# Covering a nonpolar patch on a Bacillus DUF6998 protein

A binder for this DUF6998 domain-containing protein from Bacillus faces a mixed surface. Leucines and phenylalanines on the target's helices lie beside acidic side chains and loops with exposed backbone. The chemical problem is to shield the oily part from water while leaving the polar groups with suitable partners.

Target sequence: MLRFEMNVLGCKATELRHLIGRLGEFFCVLYMNGELSKVTNQHGYDVIKEGRRISVKTTAQEKGFITINQNTFDQFDDFFVVQYKDDDLKLLFYGPKEEIPSLRPYGNTYEVDINSLKRVEKTLL

The starting minibinder, of 91 residues, meets the site with its first two helices: QKSKKKKVMQFMFESLMEFMKKYEKEASEGDVEKLLEFEYKLLRILFRLIGPLPDDEKGKKFEEEFEKAEKNKKDPKAFKDFLEYFQAIFQ

Predicted structure:
């Protein structure tokens, strides 16, 4: 999630986050040689590769957490995390959702610690 | 692979154009410059993802036009004209 300072510009911050999220999905498509979902409101995943449903999350944060909707957790297979930093995109994590470290339930979400993802990022390639 | 990169470029350019058109009307002049700086950053990221353009006249002309547009980073028309030019070239 982009910093709240962009929220001072009103709805522009939301649209900026959507653009960065789309870039992360494109990164996944090109990196994995996958396919984008054609449904604009597809719940739970963004990319398909060889029958596996990949949920893509893009964050501009160095620390903190990424959220996963509990209601759609069973609708994806793999988790792909991209960091927007220094005007570039960096892969933080790719792997089966069962290998996501420390899923912390909170309300209707799971919280995933960003630093925990960095410590595990190399395990599946 | 060429087809997948072309689709990604088209989707991104459409999103950038729609975003610029939407907020150009609502933004102050200073805010427009910040939005353009951000949009050019996203374009540079996109180009790094898709890889180098062909070493032909189209690729060289594209790079020249991109640099011209980016040097006019306060002018939303220059940005929109560049996106339209690029879409026409890479259909």
């Amino acid at each position: 999630m982009l910093r709240f300072e962009m929220n001072v510009l009103g709805c522009k911050a939301t649209e900026l986050r959507h653009l960065i999220g789309r870039l992360g999905e494109f990164f996944c498509v090109l990196y994995m040689n996958g396919e984008l979902s054609k449904v604009t409101n597809q719940h739970g995943y963004d990319v398909i590769k060889e029958g596996r449903r990949i949920s893509v999350k893009t964050t501009a944060q160095e620390k903190g957490f990424i959220t996963i909707n509990q209601n759609t957790f069973d609708q994806f297979d793999d988790f792909f995390v991209v960091q927007y930093k220094d005007d570039d995109l960096k892969l933080l994590f790719y792997g089966p959702k069962e290998e996501i470290p420390s899923l912390r339930p909170y309300g209707n979400t799971y919280e995933v610690d960003i630093n925990s993802l960095k410590r595990v990022e190399k395990t599946l390639l | 692979q060429k087809s997948k990169k072309k689709k990604v470029m088209q989707f991104m350019f459409e999103s950038l154009m729609e975003f610029m058109k939407k907020y150009e009307k609502e933004a102050s002049e200073g805010d427009v410059e910040k939005l353009l700086e951000f949009e050019y950053k996203l374009l540079r990221i996109l180009f790094r993802l898709i890889g180098p353009l062909p070493d032909d006249e189209k690729g060289k002309k594209f790079e020249e036009e991109f640099e011209k547009a980016e040097k006019n980073k306060k002018d939303p028309k220059a940005f929109k004209d560049f996106l339209e030019y690029f879409q026409a070239i890479f259909q």

Every statement about binding rests on a computed assessment of a predicted structure, with nothing measured. Each candidate edits the binder and is compared with the baseline, the best design so far.

## Helix 2 and the edges of the site

The combination of p.Leu35Ile, p.Phe38Asn and p.Leu49Ala is predicted to be severely damaging, and no reliable complex emerges. In the baseline, binder Phe38 covers target Leu16 and Ile20, Leu49 meets target Phe27 and Leu89, and Leu35 has no regular partner. Shrinking both contacting side chains, and making one polar, plausibly removes too much nonpolar cover.

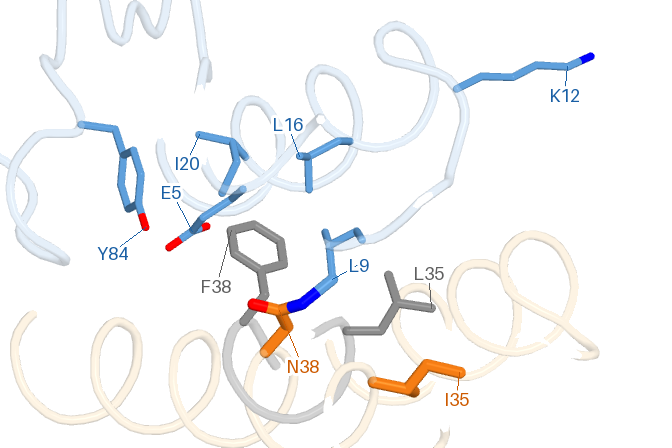
The edits p.Phe38Asn and p.Leu35Ile near target Leu9, Leu16 and Ile20, with old side chains gray, new ones orange and target residues blue. In every panel, a dashed line is a polar contact in that particular model; the text follows the consensus of the predictions, so the two can differ.

With p.Lys4Tyr and p.Arg48Lys, the modelled interaction gets weaker. Binder Tyr4 still lies against target Asn33, Gly34 and Glu35, but lacks the lysine's salt bridge to Glu35 and hydrogen bond to the Gly34 backbone. Binder Lys48 keeps its charge yet loses arginine's bonds to target Asp88 and the Asp87 backbone. Either loss could matter.

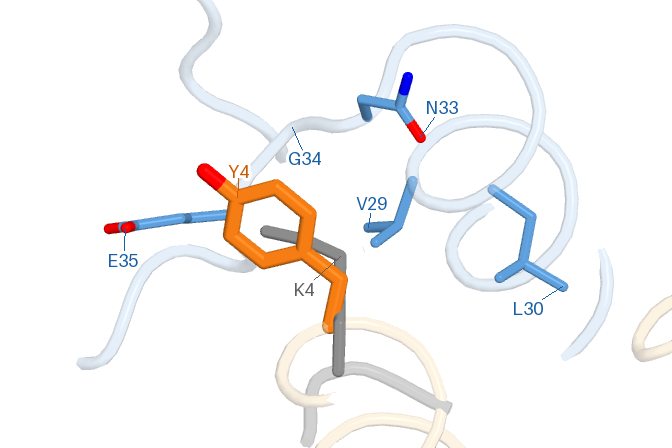
The edit p.Lys4Tyr beside target Asn33, Gly34 and Glu35.

A candidate carrying p.Gln1Tyr, p.Phe19Tyr and p.Lys41Asn is predicted to bind worse. Binder Tyr1 finds no partner, while Tyr19 adds target Leu16 to its neighbours Glu15 and Leu19. Neutral Asn41 gives up the salt bridge to target Asp87, and binder Lys22 loses its own to target Glu15. The lost charge pairing may outweigh the added packing.

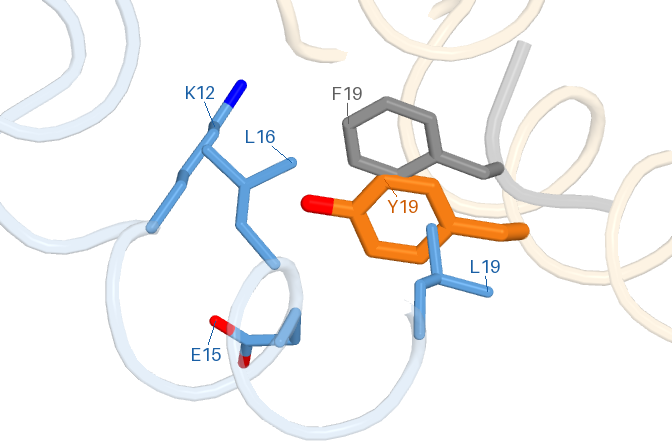
The edit p.Phe19Tyr among target Glu15, Leu16 and Leu19.

Together, p.Tyr23Phe, p.Leu35Ile and p.Leu49Gly are predicted to destabilize the complex. Binder Phe23 retains target Lys12 but leaves Cys11 and Glu15, and position 35 stays out of contact. Binder Gly49 has no side chain to offer target Phe27 and Leu89, and glycine may also loosen the helix.

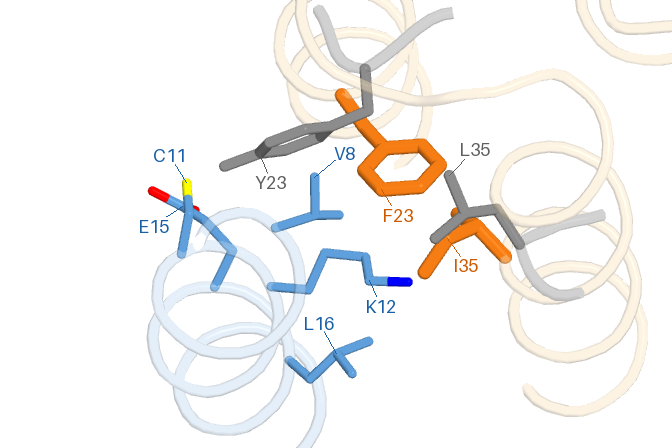
The edits p.Tyr23Phe and p.Leu35Ile near target Cys11, Lys12 and Glu15.

The set p.Lys4Arg, p.Arg48Trp and p.Ile50Gly is predicted to bind far worse, with no dependable placement on the target. Arginine preserves the charge at binder position 4, but tryptophan cannot reproduce Arg48's salt bridge to target Asp88. Binder Ile50 only grazes target Leu30, so any cost of glycine there may lie in the binder's fold.

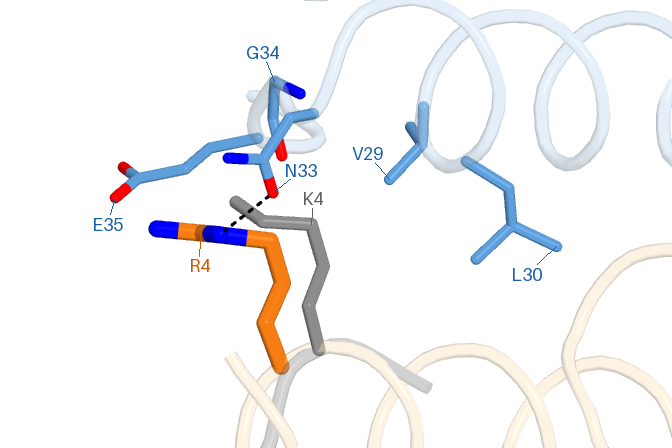
The edit p.Lys4Arg near target Asn33, Gly34 and Glu35.

## Around target Phe26 and Phe27

The edits p.Gln1Asn, p.Phe11Trp, p.Tyr23Phe and p.Leu49Ala are predicted to be tolerated, and the baseline stands. Binder Asn1 remains peripheral, and Trp11 covers target Phe26 and Leu36 as phenylalanine does. Binder Phe23 disengages and Ala49 only brushes target Phe27 and Leu30, while Leu42 gains target Ile20. Since alanine is accepted here, the earlier collapse more likely involves binder Asn38.

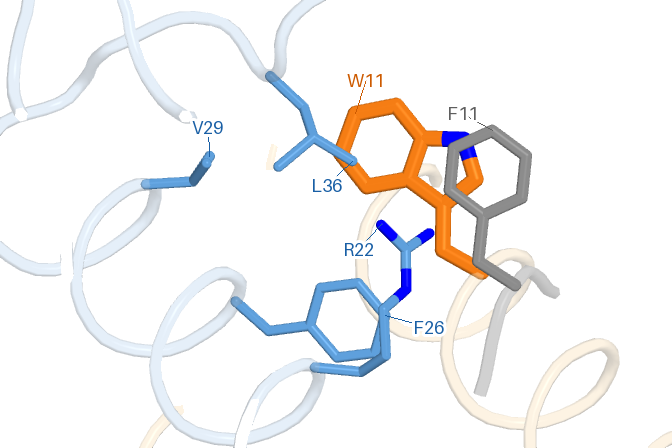
The edit p.Phe11Trp against target Phe26 and Leu36.

Pairing p.Ile45Thr with p.Leu49Met is predicted to be advantageous, and this candidate becomes the baseline. Binder Thr45 keeps isoleucine's packing against target Leu23, Tyr84, Asp87, Asp88 and Leu89, and adds a hydrogen bond to the Asp87 backbone. Flexible Met49 spreads across target Phe26, Phe27 and Leu30. Both appear to suit their surroundings, though their contributions cannot be separated.

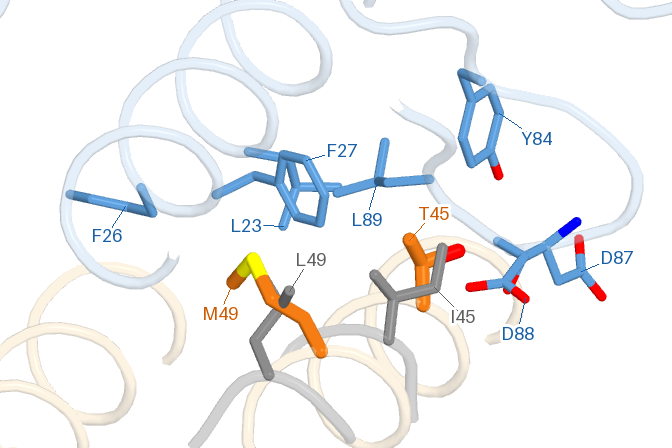
The edits p.Ile45Thr and p.Leu49Met among target Leu23, Phe26, Phe27 and Asp87.

Under p.Ser15Lys, p.Leu16Ala, p.Leu46Ile and p.Met49Leu, the modelled interaction gets much weaker. The binder shifts: Lys15 lies against target Leu19, Ala16 loses touch with it, and Leu49 gives up target Phe26. Binder Ile46 still meets target Leu23, but Met12 no longer does. The cost may come from this wider reseating, since leucine at 49 also belongs to the well-placed starting design.

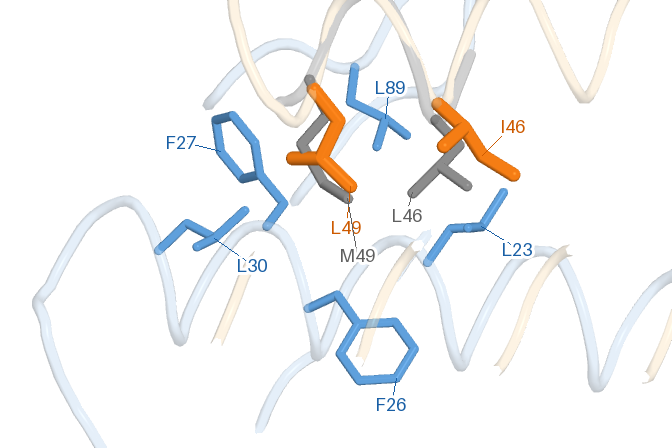
The edits p.Met49Leu and p.Leu46Ile near target Leu23, Phe26 and Phe27.

The combination of p.Val8Leu, p.Met12Phe, p.Ser15Leu and p.Ala27Leu is predicted to stabilize the complex, and all four are carried forward. Binder Leu8 extends from target Phe26 to Val29, Leu30 and Leu36, while Phe12 sets a ring against target Leu23 and Phe26. Binder Leu15 reaches target Arg22, and Leu27, in the loop, finds target Leu9. Larger nonpolar side chains probably bury more surface collectively.

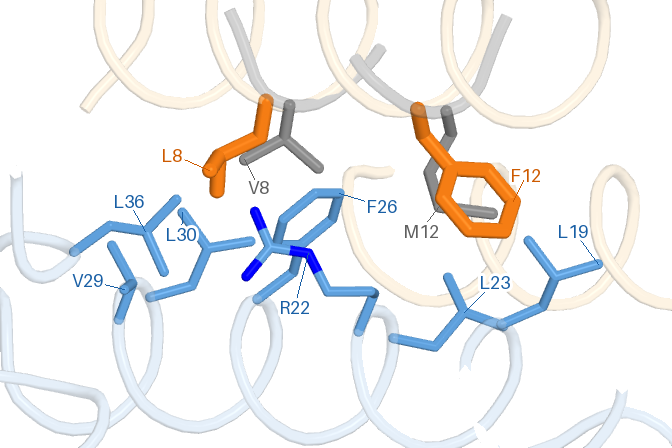
The edits p.Met12Phe and p.Val8Leu near target Leu23, Phe26, Val29 and Leu30.

## The rim near target Glu15 and Asp87

Introducing p.Phe19Leu and p.Lys34Gly leaves predicted binding about the same, so neither is retained. Binder Leu19 keeps target Glu15 but loses Leu16 and Leu19, and Gly34 largely withdraws from target Val8. Binder Phe12 picks up target Leu19, which may compensate.

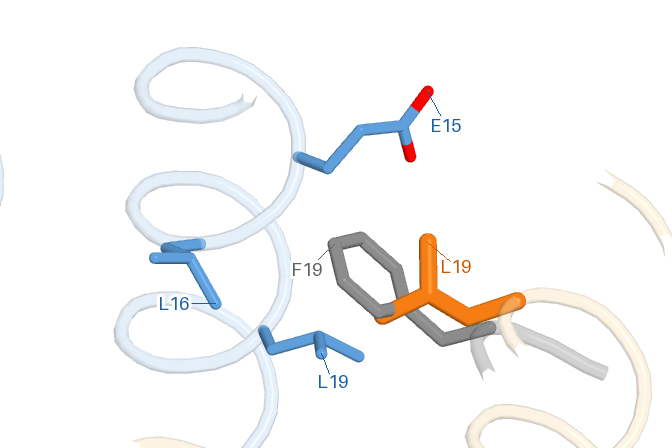
The edit p.Phe19Leu beside target Glu15, Leu16 and Leu19.

A candidate with p.Lys5Ala, p.Tyr23Lys and p.Asp31Gln is predicted to bind about as well as the baseline, which stays in place. Binder Lys23 trades tyrosine's hydrogen bond to target Glu15 for a salt bridge and packs against target Cys11. Binder Gln31 keeps target Leu9, but Ala5 scarcely reaches target Leu30. Gains and losses may cancel.

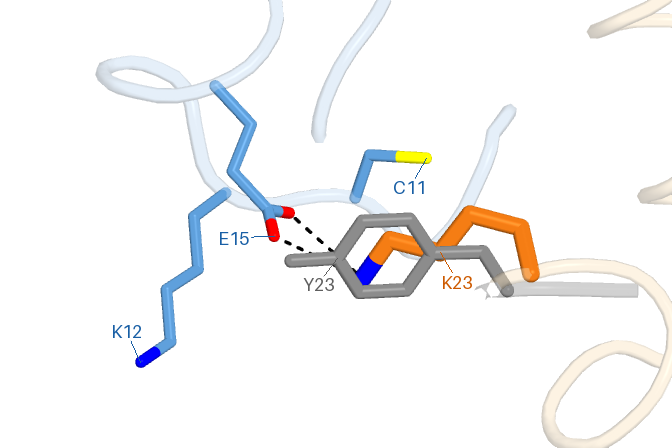
The edit p.Tyr23Lys beside target Cys11, Lys12 and Glu15.

The modelled interaction is essentially unchanged by p.Lys41Arg, p.Met49Val and p.Ile50Val, which are not adopted. Binder Arg41 forms salt bridges with target Glu5 as well as Asp87. Binder Val49 loses target Leu30 but holds Phe26, Phe27 and Leu89, and Val50 stays marginal. A smaller nonpolar residue seems adequate at 49 in this setting.

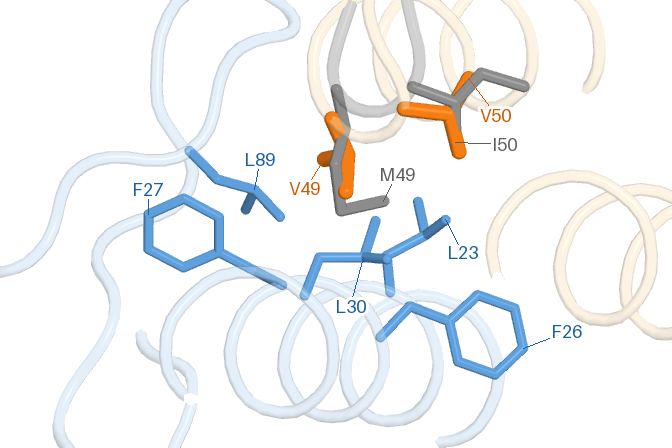
The edits p.Met49Val and p.Ile50Val near target Phe26, Phe27 and Leu30.

The pair p.Met9Ile and p.Lys41Arg is predicted to be tolerated, without displacing the baseline. Binder position 9 has no lasting target contact in either form. Binder Arg41 again bridges target Glu5 and Asp87, while Leu8 loses target Val29 and Leu36. The extra salt bridge brings no net benefit, perhaps because water competes for exposed charges.

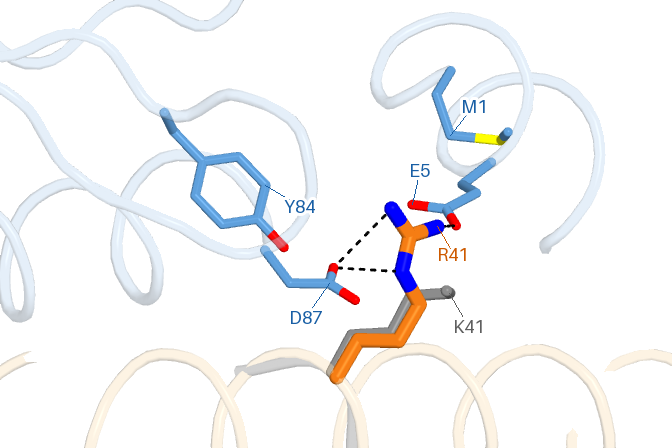
The edit p.Lys41Arg near target Glu5, Tyr84 and Asp87.

## The nonpolar faces of both helices

With p.Phe11Met, p.Tyr23Lys and p.Asp31Gln, the binder is predicted to bind better, giving a new baseline. Binder Met11 keeps target Phe26 and Leu36, Lys23 pairs with target Glu15, and Gln31 rests on target Leu9. Binder Phe19 and Leu35 also gain target Cys11. The earlier candidate with Lys23 and Gln31 shares these gains, so the difference presumably lies in adding Met11, keeping Lys5, or both.

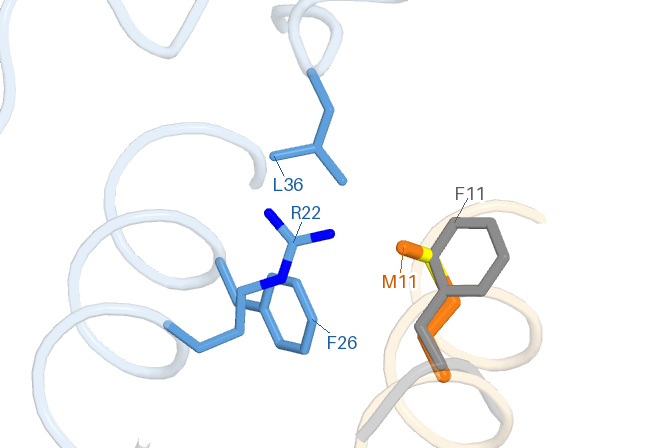
The edit p.Phe11Met near target Arg22, Phe26 and Leu36.

Combining p.Phe12Asn, p.Leu15Asp, p.Leu35Tyr and p.Arg48Glu is predicted to be highly damaging, and no trustworthy arrangement is found. Polar groups replace the binder's cover over target Leu19, Leu23 and Phe26, and tyrosine adds bulk by target Leu9 and Cys11. Binder Glu48 cannot donate arginine's hydrogen bonds to the backbone of target Asp86 and Asp87, and may repel their side chains.

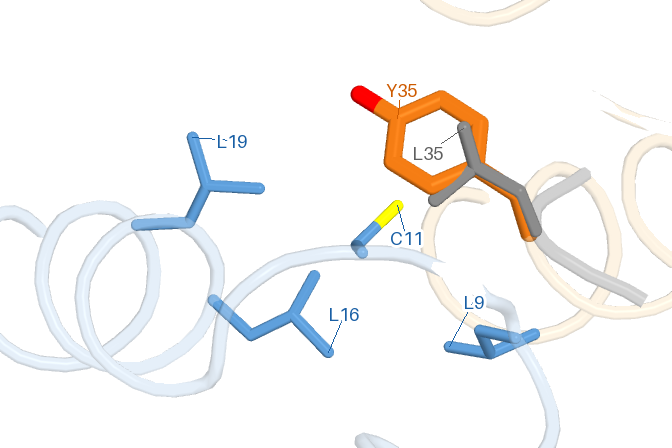
The edit p.Leu35Tyr, laid onto the baseline's pose, near target Leu9, Cys11 and Leu16.

The edits p.Met11His, p.Leu27Glu and p.Lys41Gly are predicted to be neutral overall, and are not kept. Binder His11 makes only glancing contact with target Phe26 and Leu36, while Glu27 exchanges packing on target Gly10 for a salt bridge to target Lys12. Binder Gly41 nearly abandons target Asp87, but Arg44 pairs with it instead, apparently standing in for the lysine.

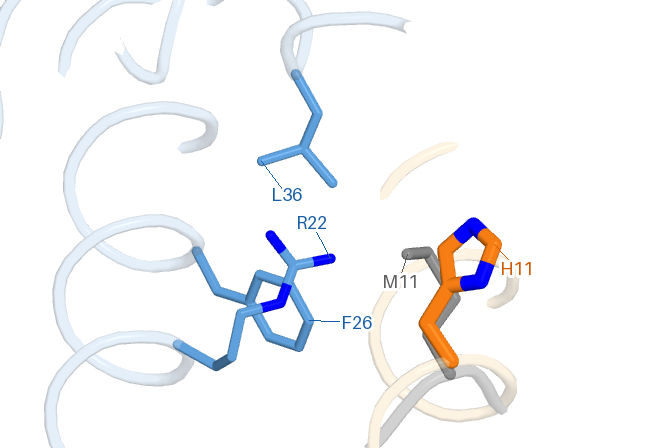
The edit p.Met11His beside target Arg22, Phe26 and Leu36.

A candidate bearing p.Leu8Arg, p.Gln31Asn, p.Leu35His and p.Phe38Gln is predicted to destabilize the complex greatly, leaving no credible binding mode. Arginine puts a charge where binder Leu8 nestles among target Phe26, Val29, Leu30 and Leu36. Binder positions 31, 35 and 38 all cover target Leu9 in the baseline, and Phe38 also reaches target Leu2, Leu16 and Ile20. Polar replacements probably suit these patches poorly, though no single edit is isolated.

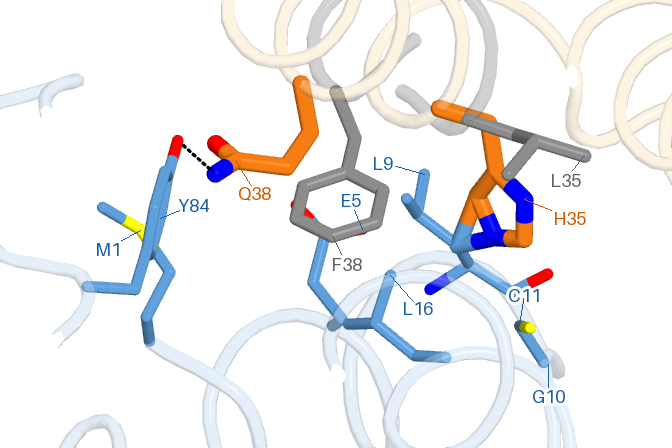
The edits p.Phe38Gln and p.Leu35His near target Leu9, Cys11 and Leu16.

## What the site asks of a binder

The best design carries p.Val8Leu, p.Phe11Met, p.Met12Phe, p.Ser15Leu, p.Tyr23Lys, p.Ala27Leu, p.Asp31Gln, p.Ile45Thr and p.Leu49Met. It is predicted to bind far better than the start, with a confidently modelled interface.

Final sequence: QKSKKKKLMQMFFELLMEFMKKKEKELSEGQVEKLLEFEYKLLRTLFRMIGPLPDDEKGKKFEEEFEKAEKNKKDPKAFKDFLEYFQAIFQ

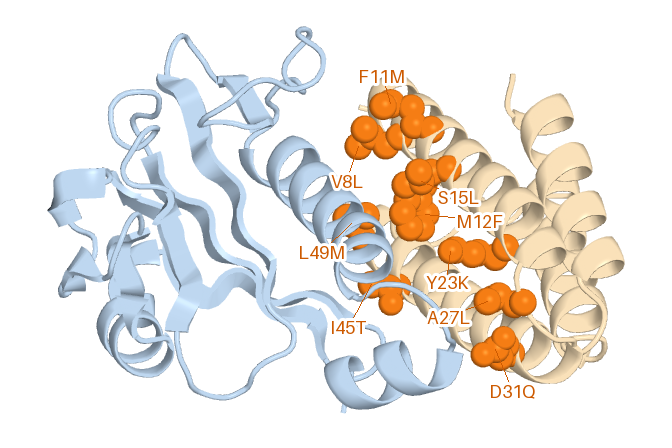
The whole final complex, with the target pale blue, the binder pale orange and side chains that differ from the start as orange spheres.

The predictions favor continuous nonpolar cover from both helices. Binder Leu8, Phe12 and Leu15 follow the target surface from Leu30 and Phe26 to Leu19, while binder Leu35, Phe38, Leu42 and Leu46 cover target Leu9, Leu16, Ile20 and Leu23. Methionine serves at binder positions 11 and 49, although both accept alternatives. Threonine at 45 combines packing with a hydrogen bond to the target's backbone.

At the rim, they favor positive side chains: binder Lys4 for target Glu35, Lys22 and Lys23 for target Glu15, and Arg48 for the backbone of the target's acidic Asp86 and Asp87 loop. Extra salt bridges alone promise little. The changes to avoid, each seen only alongside other edits, are polar or charged residues at binder positions 8, 12, 15 and 38, and the loss of Arg48.